# Replacements in a minibinder against a cyanobacterial phage tail protein

The target is a phage tail protein from Cyanobacteriota, or possibly one domain of it.

Target sequence: MKPIRQGDVILLPVQQVEGQKIPHLTLAEGEVTGHKHRITEGNAELYEKDSTLYLRVFSELALLAHEEHKAISIPQGDWMVKIQREYEPEGWRYVTD

Starting binder sequence: QSPFDAKDLSPAERALAEKIKADLREIEAEAEAGGGGDETFSEKDVRQVRHDYMDEFMEFRRKLRAQ

Computed backbone of the complex, before any changes:
């Protein structure tokens, strides 16, 4: 599986999901529009660990919808949710410890 | 030069590195083709994904070494 993008949201495939289950399916809110990226179809769960969101899709497909973007299908699997701005990656670091 | 090509990778680390490199090649090809929509990856998106994958990979190595 390869990374998937809808607007400012990137889903990176990961080997496992950890963290606490979040009782909703809203992945992100667009900084410019205020609109939400959210799962509207399929069977999925959202998790949070260390301020990072993870999506687990149990159905064959889940639908990621947004008010102003074409809806996209997310395959079954585990995904890390990244929220991107137009920002140069080389000036960006994770502070991990 | 790339952490994904280091000579001292264990079999588990090498398997993850090869998957990451395959994913990066795929989105790099998409960016080079110039798709440019909100569903495709731009060159900036590829750089961000490479950075995020590198962090994940280094954390994976760190955890393995702690065992």
């Amino acid at each position: 599986m390869k990374p998937i993008r809808q607007g400012d949201v990137i889903l990176l495939p990961v080997q496992q999901v950890e963290g606490q289950k979040i009782p909703h399916l809203t992945l992100a809110e667009g900084e410019v529009t205020g609109h939400k990226h959210r799962i509207t179809e399929g069977n999925a769960e959202l998790y949070e660990k260390d301020s990072t969101l993870y999506l687990r899709v149990f159905s064959e497909l889940a639908l990621l919808a947004h008010e102003e973007h074409k809806a996209i299908s997310i395959p079954q699997g585990d995904w890390m949710v990244k929220i991107q701005r137009e920002y140069e990656p080389e000036g960006w670091r994770y502070v991990t410890d | 030069q790339s952490p994904f090509d280091a000579k001292d990778l264990s079999p588990a680390e090498r398997a993850l590195a090869e998957k990451i490199k395959a994913d990066l090649r795929e989105i790099e090809a998409e960016a080079e083709a110039g798709g440019g929509g909100d569903e495709t990856f731009s060159e900036k998106d590829v750089r961000q994904v490479r950075h995020d994958y590198m962090d994940e990979f280094m954390e994976f190595r760190r955890k393995l070494r702690a065992q």

All structures and binding effects described here, however plausible, are computed predictions rather than measurements.

## Design 1: Tyr41 and Phe51

The starting binder, as the first parent, receives tyrosine in place of Phe41 and phenylalanine in place of His51. Phe41, in the loop between the binder's helices, rests against target Pro3, Ile4, Arg5 and Ile10, while His51, in the second helix, has no stable partner.

The pair is predicted to weaken binding greatly and is discarded. No reliable binding mode emerges. The largely nonpolar patch may not accommodate an added hydroxyl, although neither replacement is tested alone.

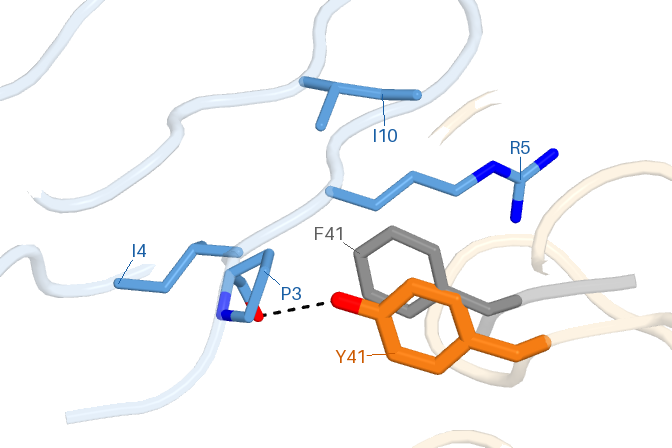
Tyrosine (orange) in place of Phe41 (gray) appears with target Pro3, Ile4, Arg5 and Ile10 (blue). The close-ups each come from a single predicted structure, whose polar contacts are dashed; the description keeps to bonds found in a majority of the models.

## Design 2: Arg26 and Phe47

This design has arginine in place of Glu26, a first-helix residue touching target Lys2, and phenylalanine in place of Arg47, a second-helix residue without lasting contacts.

Computed binding goes down, and the parent stays. The binder's placement becomes uncertain. Repulsion between arginine and the target lysine is plausible, but Phe47 could also contribute.

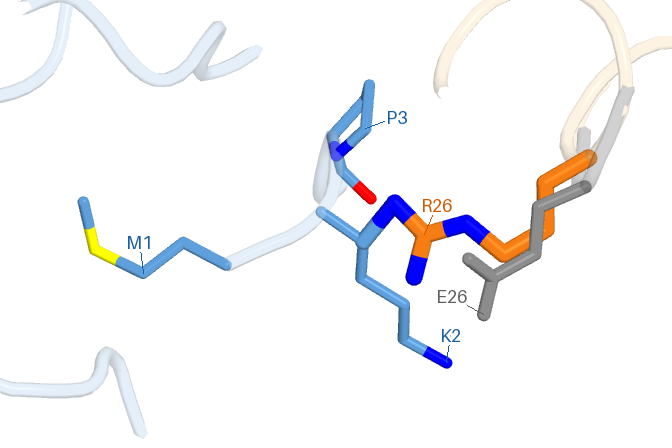
Arginine in place of Glu26 appears with target Met1, Lys2 and Pro3.

## Design 3: Glu40 and Met49

The loop takes glutamate in place of Thr40, whose backbone hydrogen-bonds to target Arg5. The second helix takes methionine in place of Val49, which contacts target Ile10 and Leu12.

The combination is predicted to be deleterious and is dropped. The model settles on no dependable complex, perhaps because methionine is too long for the space against the target strand.

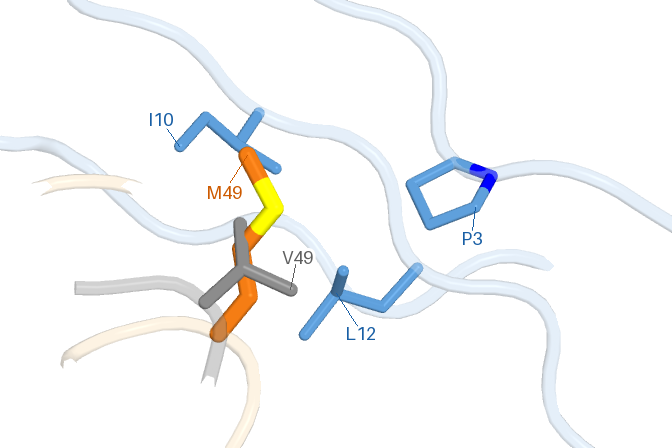
Methionine in place of Val49 appears with target Pro3, Ile10 and Leu12.

## Design 4: Ala26

Alanine in place of Glu26 shortens the side chain lying against target Lys2.

The replacement is predicted to be neutral, so the parent is retained. Alanine only grazes the lysine, suggesting that the original contact contributes little.

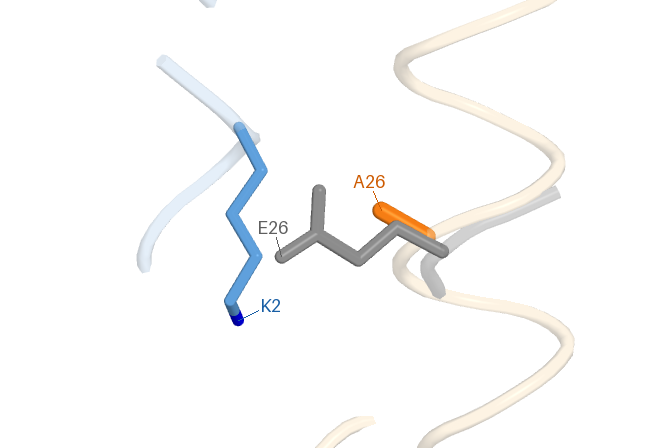
Alanine in place of Glu26 appears with target Lys2.

## Design 5: Val41

Valine in place of Phe41 puts a small, branched side chain where the ring meets target Pro3, Ile4, Arg5 and Ile10.

Computed binding goes down sharply, and valine is rejected. The binder cannot be placed with confidence. Hydrophobicity alone seems insufficient here, and the ring's size and shape probably matter.

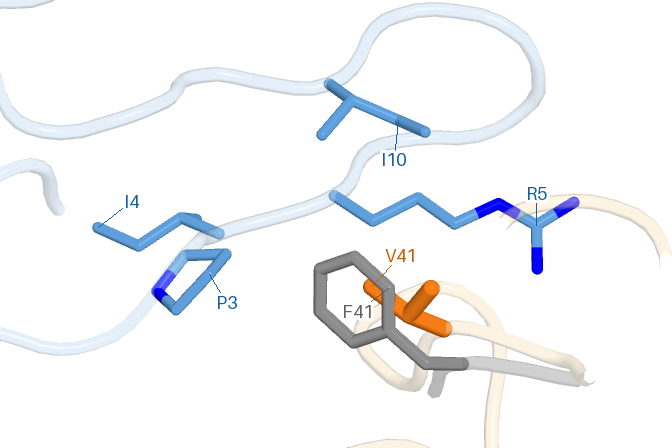
Valine in place of Phe41 appears with target Pro3, Ile4, Arg5 and Ile10.

## Design 6: Met16 and Glu55

The binder has methionine in place of Leu16, which brushes target Gln15 from the first helix, and glutamate in place of Asp55, which has no regular partner on the second.

Computed binding is essentially unchanged, and neither replacement is kept. Both positions remain peripheral, which likely explains the tolerance, and a few altered contacts elsewhere have no net effect.

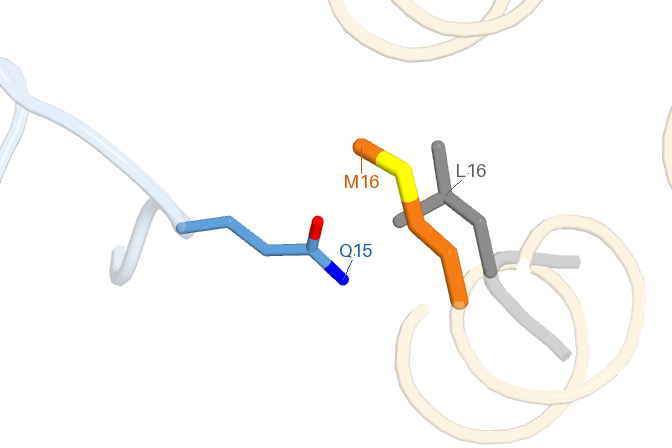
Methionine in place of Leu16 appears with target Gln15.

## Design 7: Glu40 and Tyr56

Glutamate in place of Thr40 is paired with tyrosine in place of Glu56. Thr40 bonds through its backbone to target Arg5, and Glu56, in the second helix, scarcely reaches target Met80.

Together they are predicted to strengthen binding greatly, and this design becomes the parent. Glu40 preserves the backbone bond. Tyr56 lies against target Val14 and Met80 and hydrogen-bonds to the backbone of target Gln15. Binder Lys19 and Tyr53 also gain hydrogen bonds to the target backbone. A ring with a polar tip plausibly suits this nonpolar surface bordered by available backbone, though the replacements are not separated here.

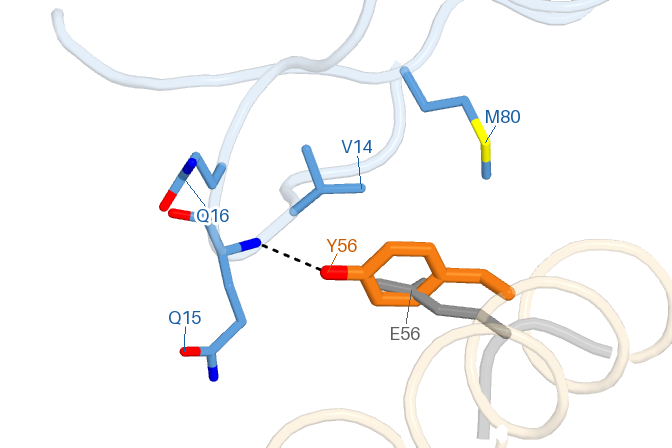
Tyrosine in place of Glu56 appears with target Val14, Gln15, Gln16 and Met80.

## Design 8: Trp56

Tryptophan in place of Tyr56 enlarges the aromatic group that meets target Val14, Met80 and the Gln15 backbone.

This is predicted to diminish binding substantially, so tyrosine stays. Tryptophan touches all three target residues but loses the hydrogen bond. The hydroxyl, or the fit of the smaller ring, therefore appears important.

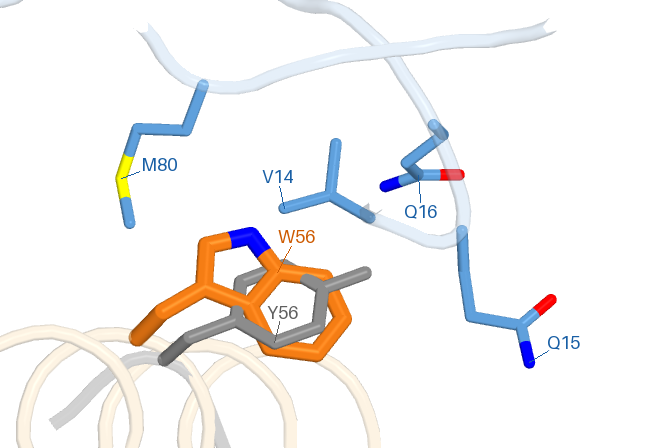
Tryptophan in place of Tyr56 appears with target Val14, Gln15, Gln16 and Met80.

## Design 9: Tyr26

The binder carries tyrosine in place of Glu26, which in this parent forms a salt bridge with target Lys2.

Computed binding holds level, and the parent stands. The ring leans on target Lys2 and Pro3, while binder Asp38 loses a hydrogen bond to target Gly7. Added packing may offset the lost polar contacts, or the position may simply matter little.

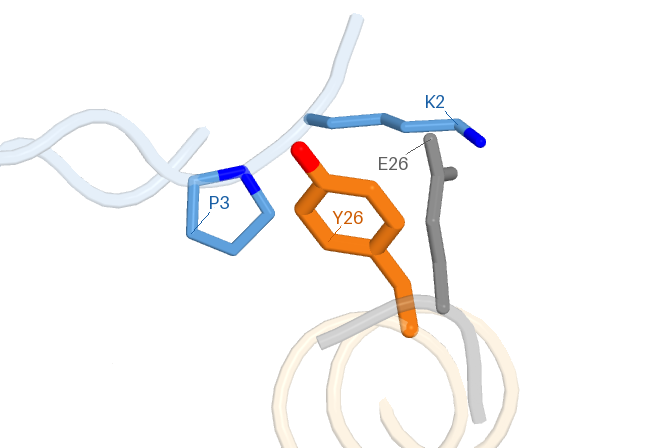
Tyrosine in place of Glu26 appears with target Lys2 and Pro3.

## Design 10: Trp26 and Leu41

Tryptophan in place of Glu26 accompanies leucine in place of Phe41. The glutamate pairs with target Lys2, and the phenylalanine covers target Pro3, Ile4, Arg5 and Ile10.

The pair is predicted to be strongly deleterious and is set aside. No trustworthy complex results. Loss of the phenyl ring is the likelier cause, given design 5, but bulky Trp26 may add to it.

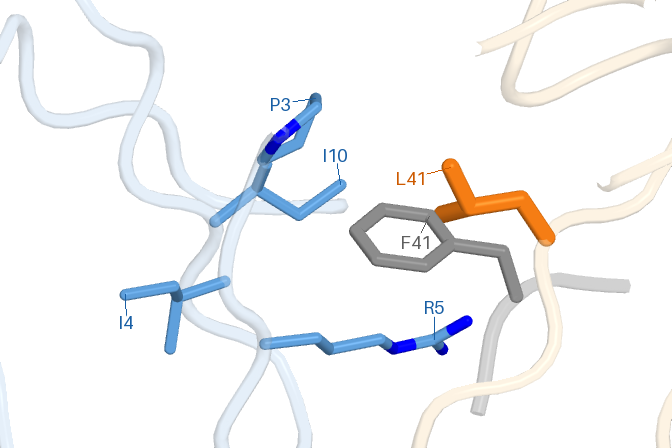
Leucine in place of Phe41 appears with target Pro3, Ile4, Arg5 and Ile10.

## Design 11: Asn39 and Tyr52

The loop receives asparagine in place of Glu39, which touches target Ile72. The second helix receives tyrosine in place of Asp52, which touches target Lys82.

Computed binding goes up, and both replacements pass into the new parent. Asn39 contacts target Arg5, Gln6 and Ile72 and hydrogen-bonds to the target backbone at Gly7 and Lys70. Tyr52 spans target Leu12 and Lys82, and binder Glu30 gains a salt bridge with target Lys2. The benefit could come from the loop's hydrogen bonds or from the ring covering nonpolar parts of leucine and lysine.

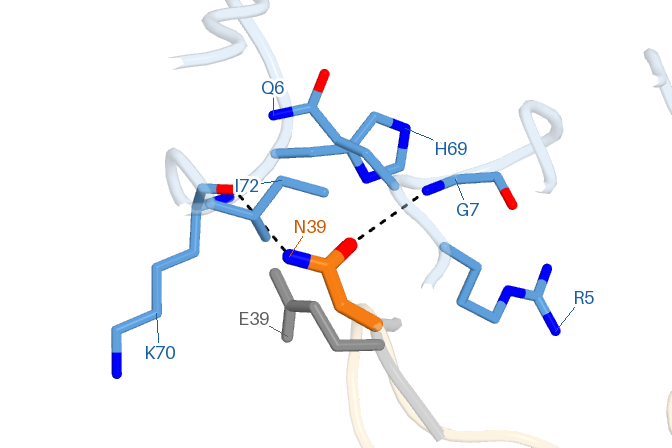
Asparagine in place of Glu39 appears with target Arg5, Gln6, Gly7, His69, Lys70 and Ile72.

## Design 12: Lys41 and Ala49

This design has lysine in place of Phe41, which contacts target Pro3, Ile4 and Arg5, and alanine in place of Val49, which contacts target Pro3 and Ile10.

These replacements are predicted to weaken binding severely and are not retained. The binding mode is unresolved. Both probably remove nonpolar packing, and lysine may also be repelled by target Arg5.

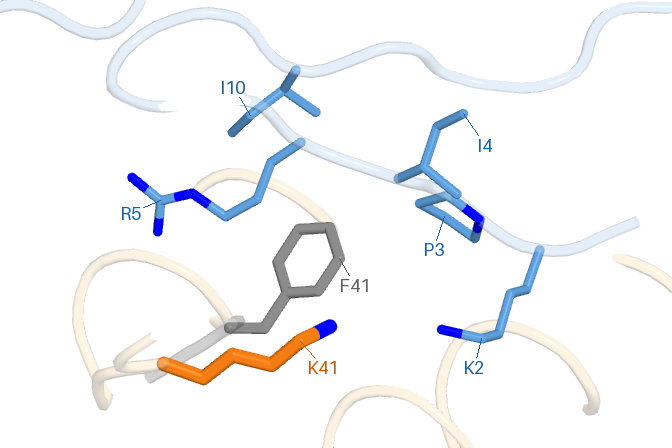
Lysine in place of Phe41, superimposed on the parent's pose, appears with target Lys2, Pro3, Ile4, Arg5 and Ile10.

## Design 13: Glu49 and Trp52

Glutamate in place of Val49 comes with tryptophan in place of Tyr52. The valine faces target Pro3 and Ile10, and the tyrosine faces target Leu12 and Lys82.

Computed binding goes down steeply, leaving the parent as it is. The modelled arrangement is too uncertain to assign contacts. Burying a carboxylate against nonpolar residues is probably costly, and the larger ring may also fit poorly.

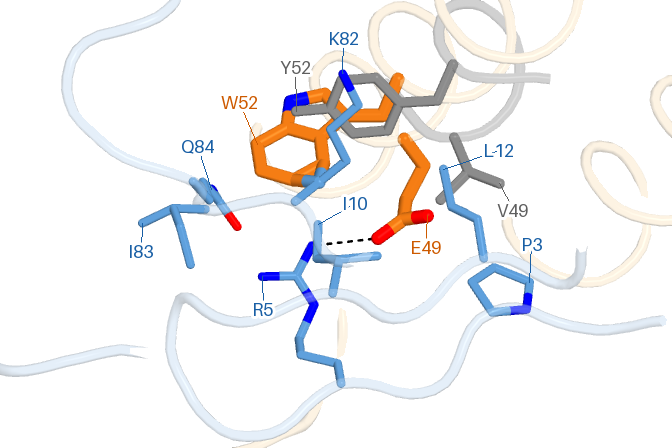
Tryptophan in place of Tyr52 and glutamate in place of Val49 appear with target residues including Pro3, Ile10, Leu12 and Lys82.

## Design 14: Tyr51

The second helix takes tyrosine in place of His51, which makes no consistent contact with the target.

The change is predicted to be neutral and is not adopted. Tyrosine merely skims target Gly91 and Tyr94, probably too lightly to matter. Its tolerance hints that the loss in design 1 stems from Tyr41.

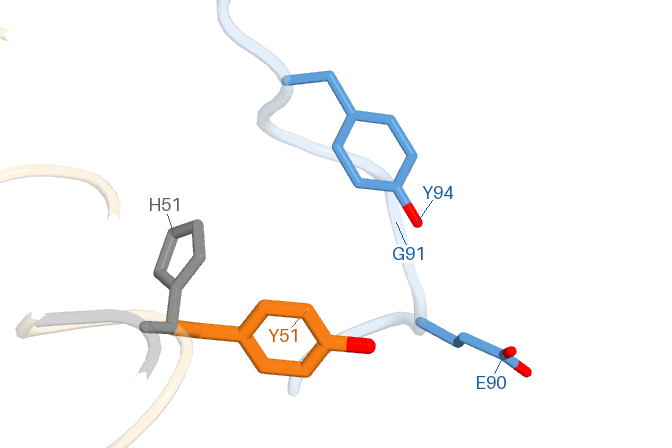
Tyrosine in place of His51 appears with target Glu90, Gly91 and Tyr94.

## Design 15: Val41

The current parent receives valine in place of Phe41, whose ring sits against target Pro3, Ile4 and Arg5.

Valine is again predicted to diminish binding greatly, and phenylalanine stays. Of those contacts only target Pro3 remains, and the binder shifts, losing hydrogen bonds to target Met1 and His69. The gains made elsewhere apparently cannot substitute for this anchor.

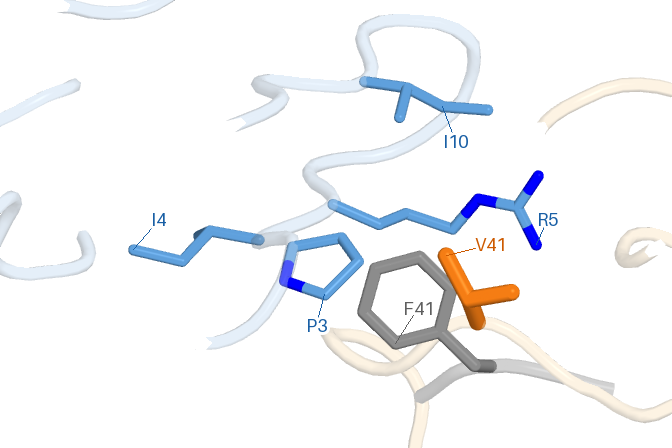
Valine in place of Phe41 appears with target Pro3, Ile4, Arg5 and Ile10.

## Design 16: Gln52 and Arg56

The binder has glutamine in place of Tyr52, which covers target Leu12 and Lys82, and arginine in place of Tyr56, which engages target Val14, Met80 and the Gln15 backbone.

The combination is predicted to be highly deleterious and is discarded. Gln52 keeps both neighbors. Arg56 touches target Val14 and hydrogen-bonds to the target Pro13 backbone, but gives up the other two contacts. Flexible polar chains likely cover this surface less well than rings.

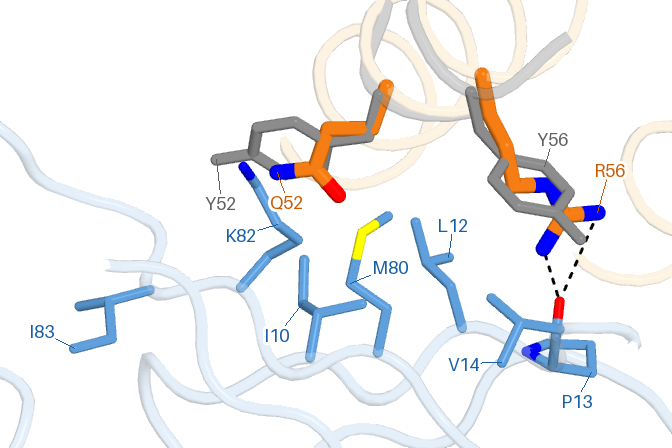
Arginine in place of Tyr56 and glutamine in place of Tyr52 appear with target residues including Leu12, Pro13, Val14, Met80 and Lys82.

## Design 17: Thr40 and Asp59

Threonine in place of Glu40 restores the starting residue where the binder backbone bonds to target Arg5. Aspartate in place of Glu59 alters a second-helix position lacking a stable partner.

Computed binding stays about the same, and the parent is kept. The backbone bond persists, while Asp59 sits near the like-charged target Glu18. Either side chain seems adequate at position 40, pointing to Tyr56 for the gain in design 7 and Met49 for the loss in design 3.

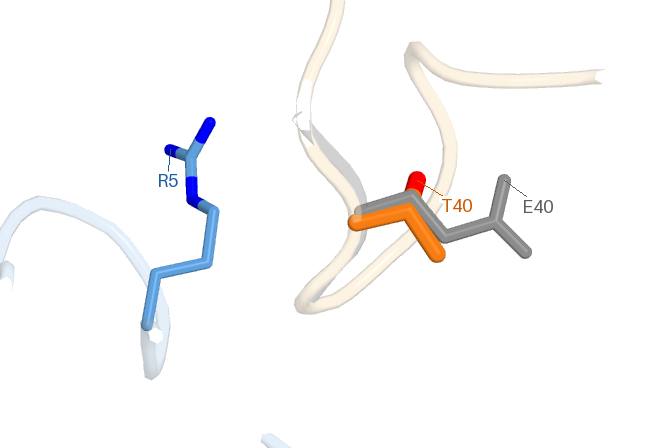
Threonine in place of Glu40 appears with target Arg5.

## Design 18: Gly39

Glycine in place of Asn39 strips the side chain from a residue that contacts target Arg5, Gln6 and Ile72 and bonds to the target backbone at Gly7 and Lys70.

The replacement is predicted to be neutral, and asparagine remains. Glycine hardly reaches target Arg5, though binder Gly37 regains a backbone hydrogen bond to it. Unless this compensates, the asparagine's contacts add little, making Tyr52 the likelier source of the gain in design 11.

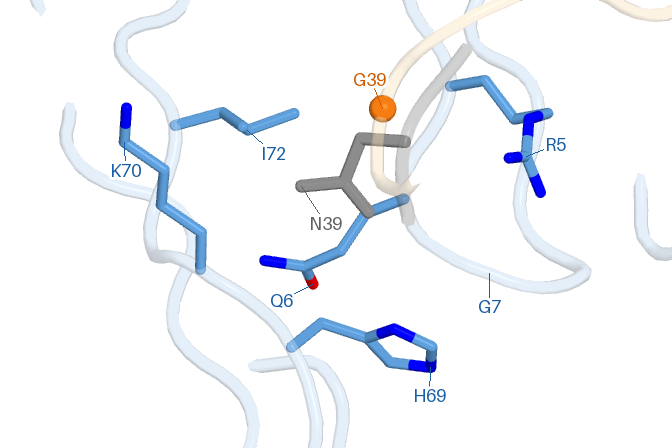
Glycine in place of Asn39 appears with target Arg5, Gln6, Gly7, His69, Lys70 and Ile72.

## Design 19: Leu27

The first helix takes leucine in place of Ile27, which is only marginally in contact with target Pro3.

Leucine is predicted to boost binding and is carried forward. It settles against target Pro3, while binder Asp23 and Tyr53 gain contacts with target Lys2 and Pro13, respectively. Branching farther from the backbone may improve the fit and also favor the helix.

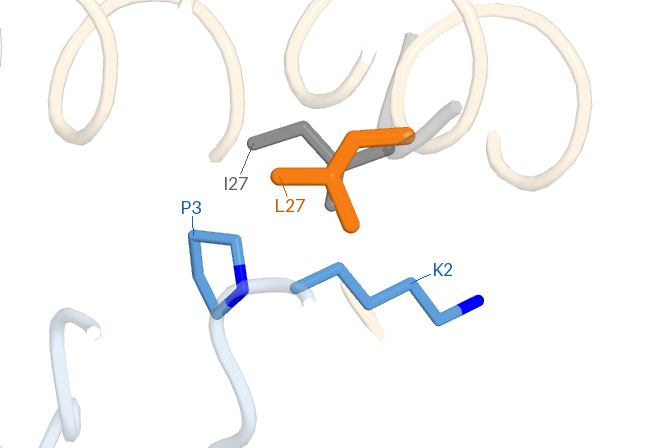
Leucine in place of Ile27 appears with target Lys2 and Pro3.

## Leu27, Asn39, Glu40, Tyr52 and Tyr56 together

Design 19 is the best overall. Its accumulated replacements are predicted to strengthen binding greatly relative to the start, and its interface is modelled with confidence.

Final binder sequence: QSPFDAKDLSPAERALAEKIKADLRELEAEAEAGGGGDNEFSEKDVRQVRHYYMDYFMEFRRKLRAQ

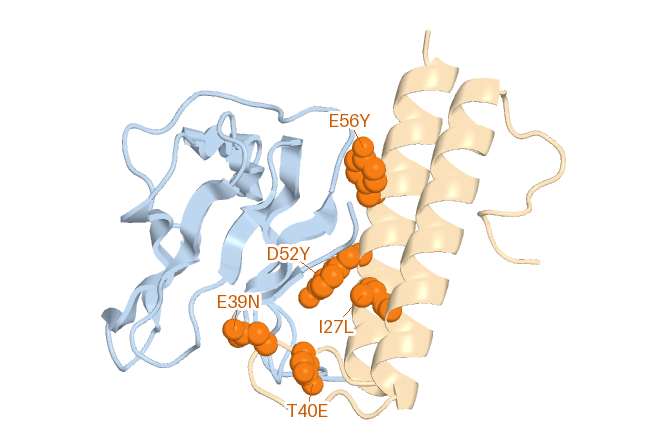
The final complex shows the target in pale blue and the binder in pale orange, with side chains that differ from the start as orange spheres.

The predictions favor a binder anchored by phenylalanine at position 41, against target Pro3, Ile4, Arg5 and Ile10, and by tyrosine at 56, covering target Val14 and Met80 while bonding to the Gln15 backbone. They also favor leucine at 27 against target Pro3. Paired replacements suggest, less firmly, a compact nonpolar valine at 49 and tyrosine at 52 over target Leu12 and Lys82. Around this core, binder Glu26, Glu30 and Asp45 complement target Lys2 and Arg5, although Glu26 appears dispensable. Binder positions 16, 39, 40, 51, 55 and 59 each tolerate at least one alternative.

The clearest things to avoid are valine at 41 and tryptophan at 56. Every other design that alters Phe41 also loses computed binding, as do the pairs that change Val49, put arginine at 26 beside target Lys2, or exchange Tyr52 and Tyr56 for flexible polar residues.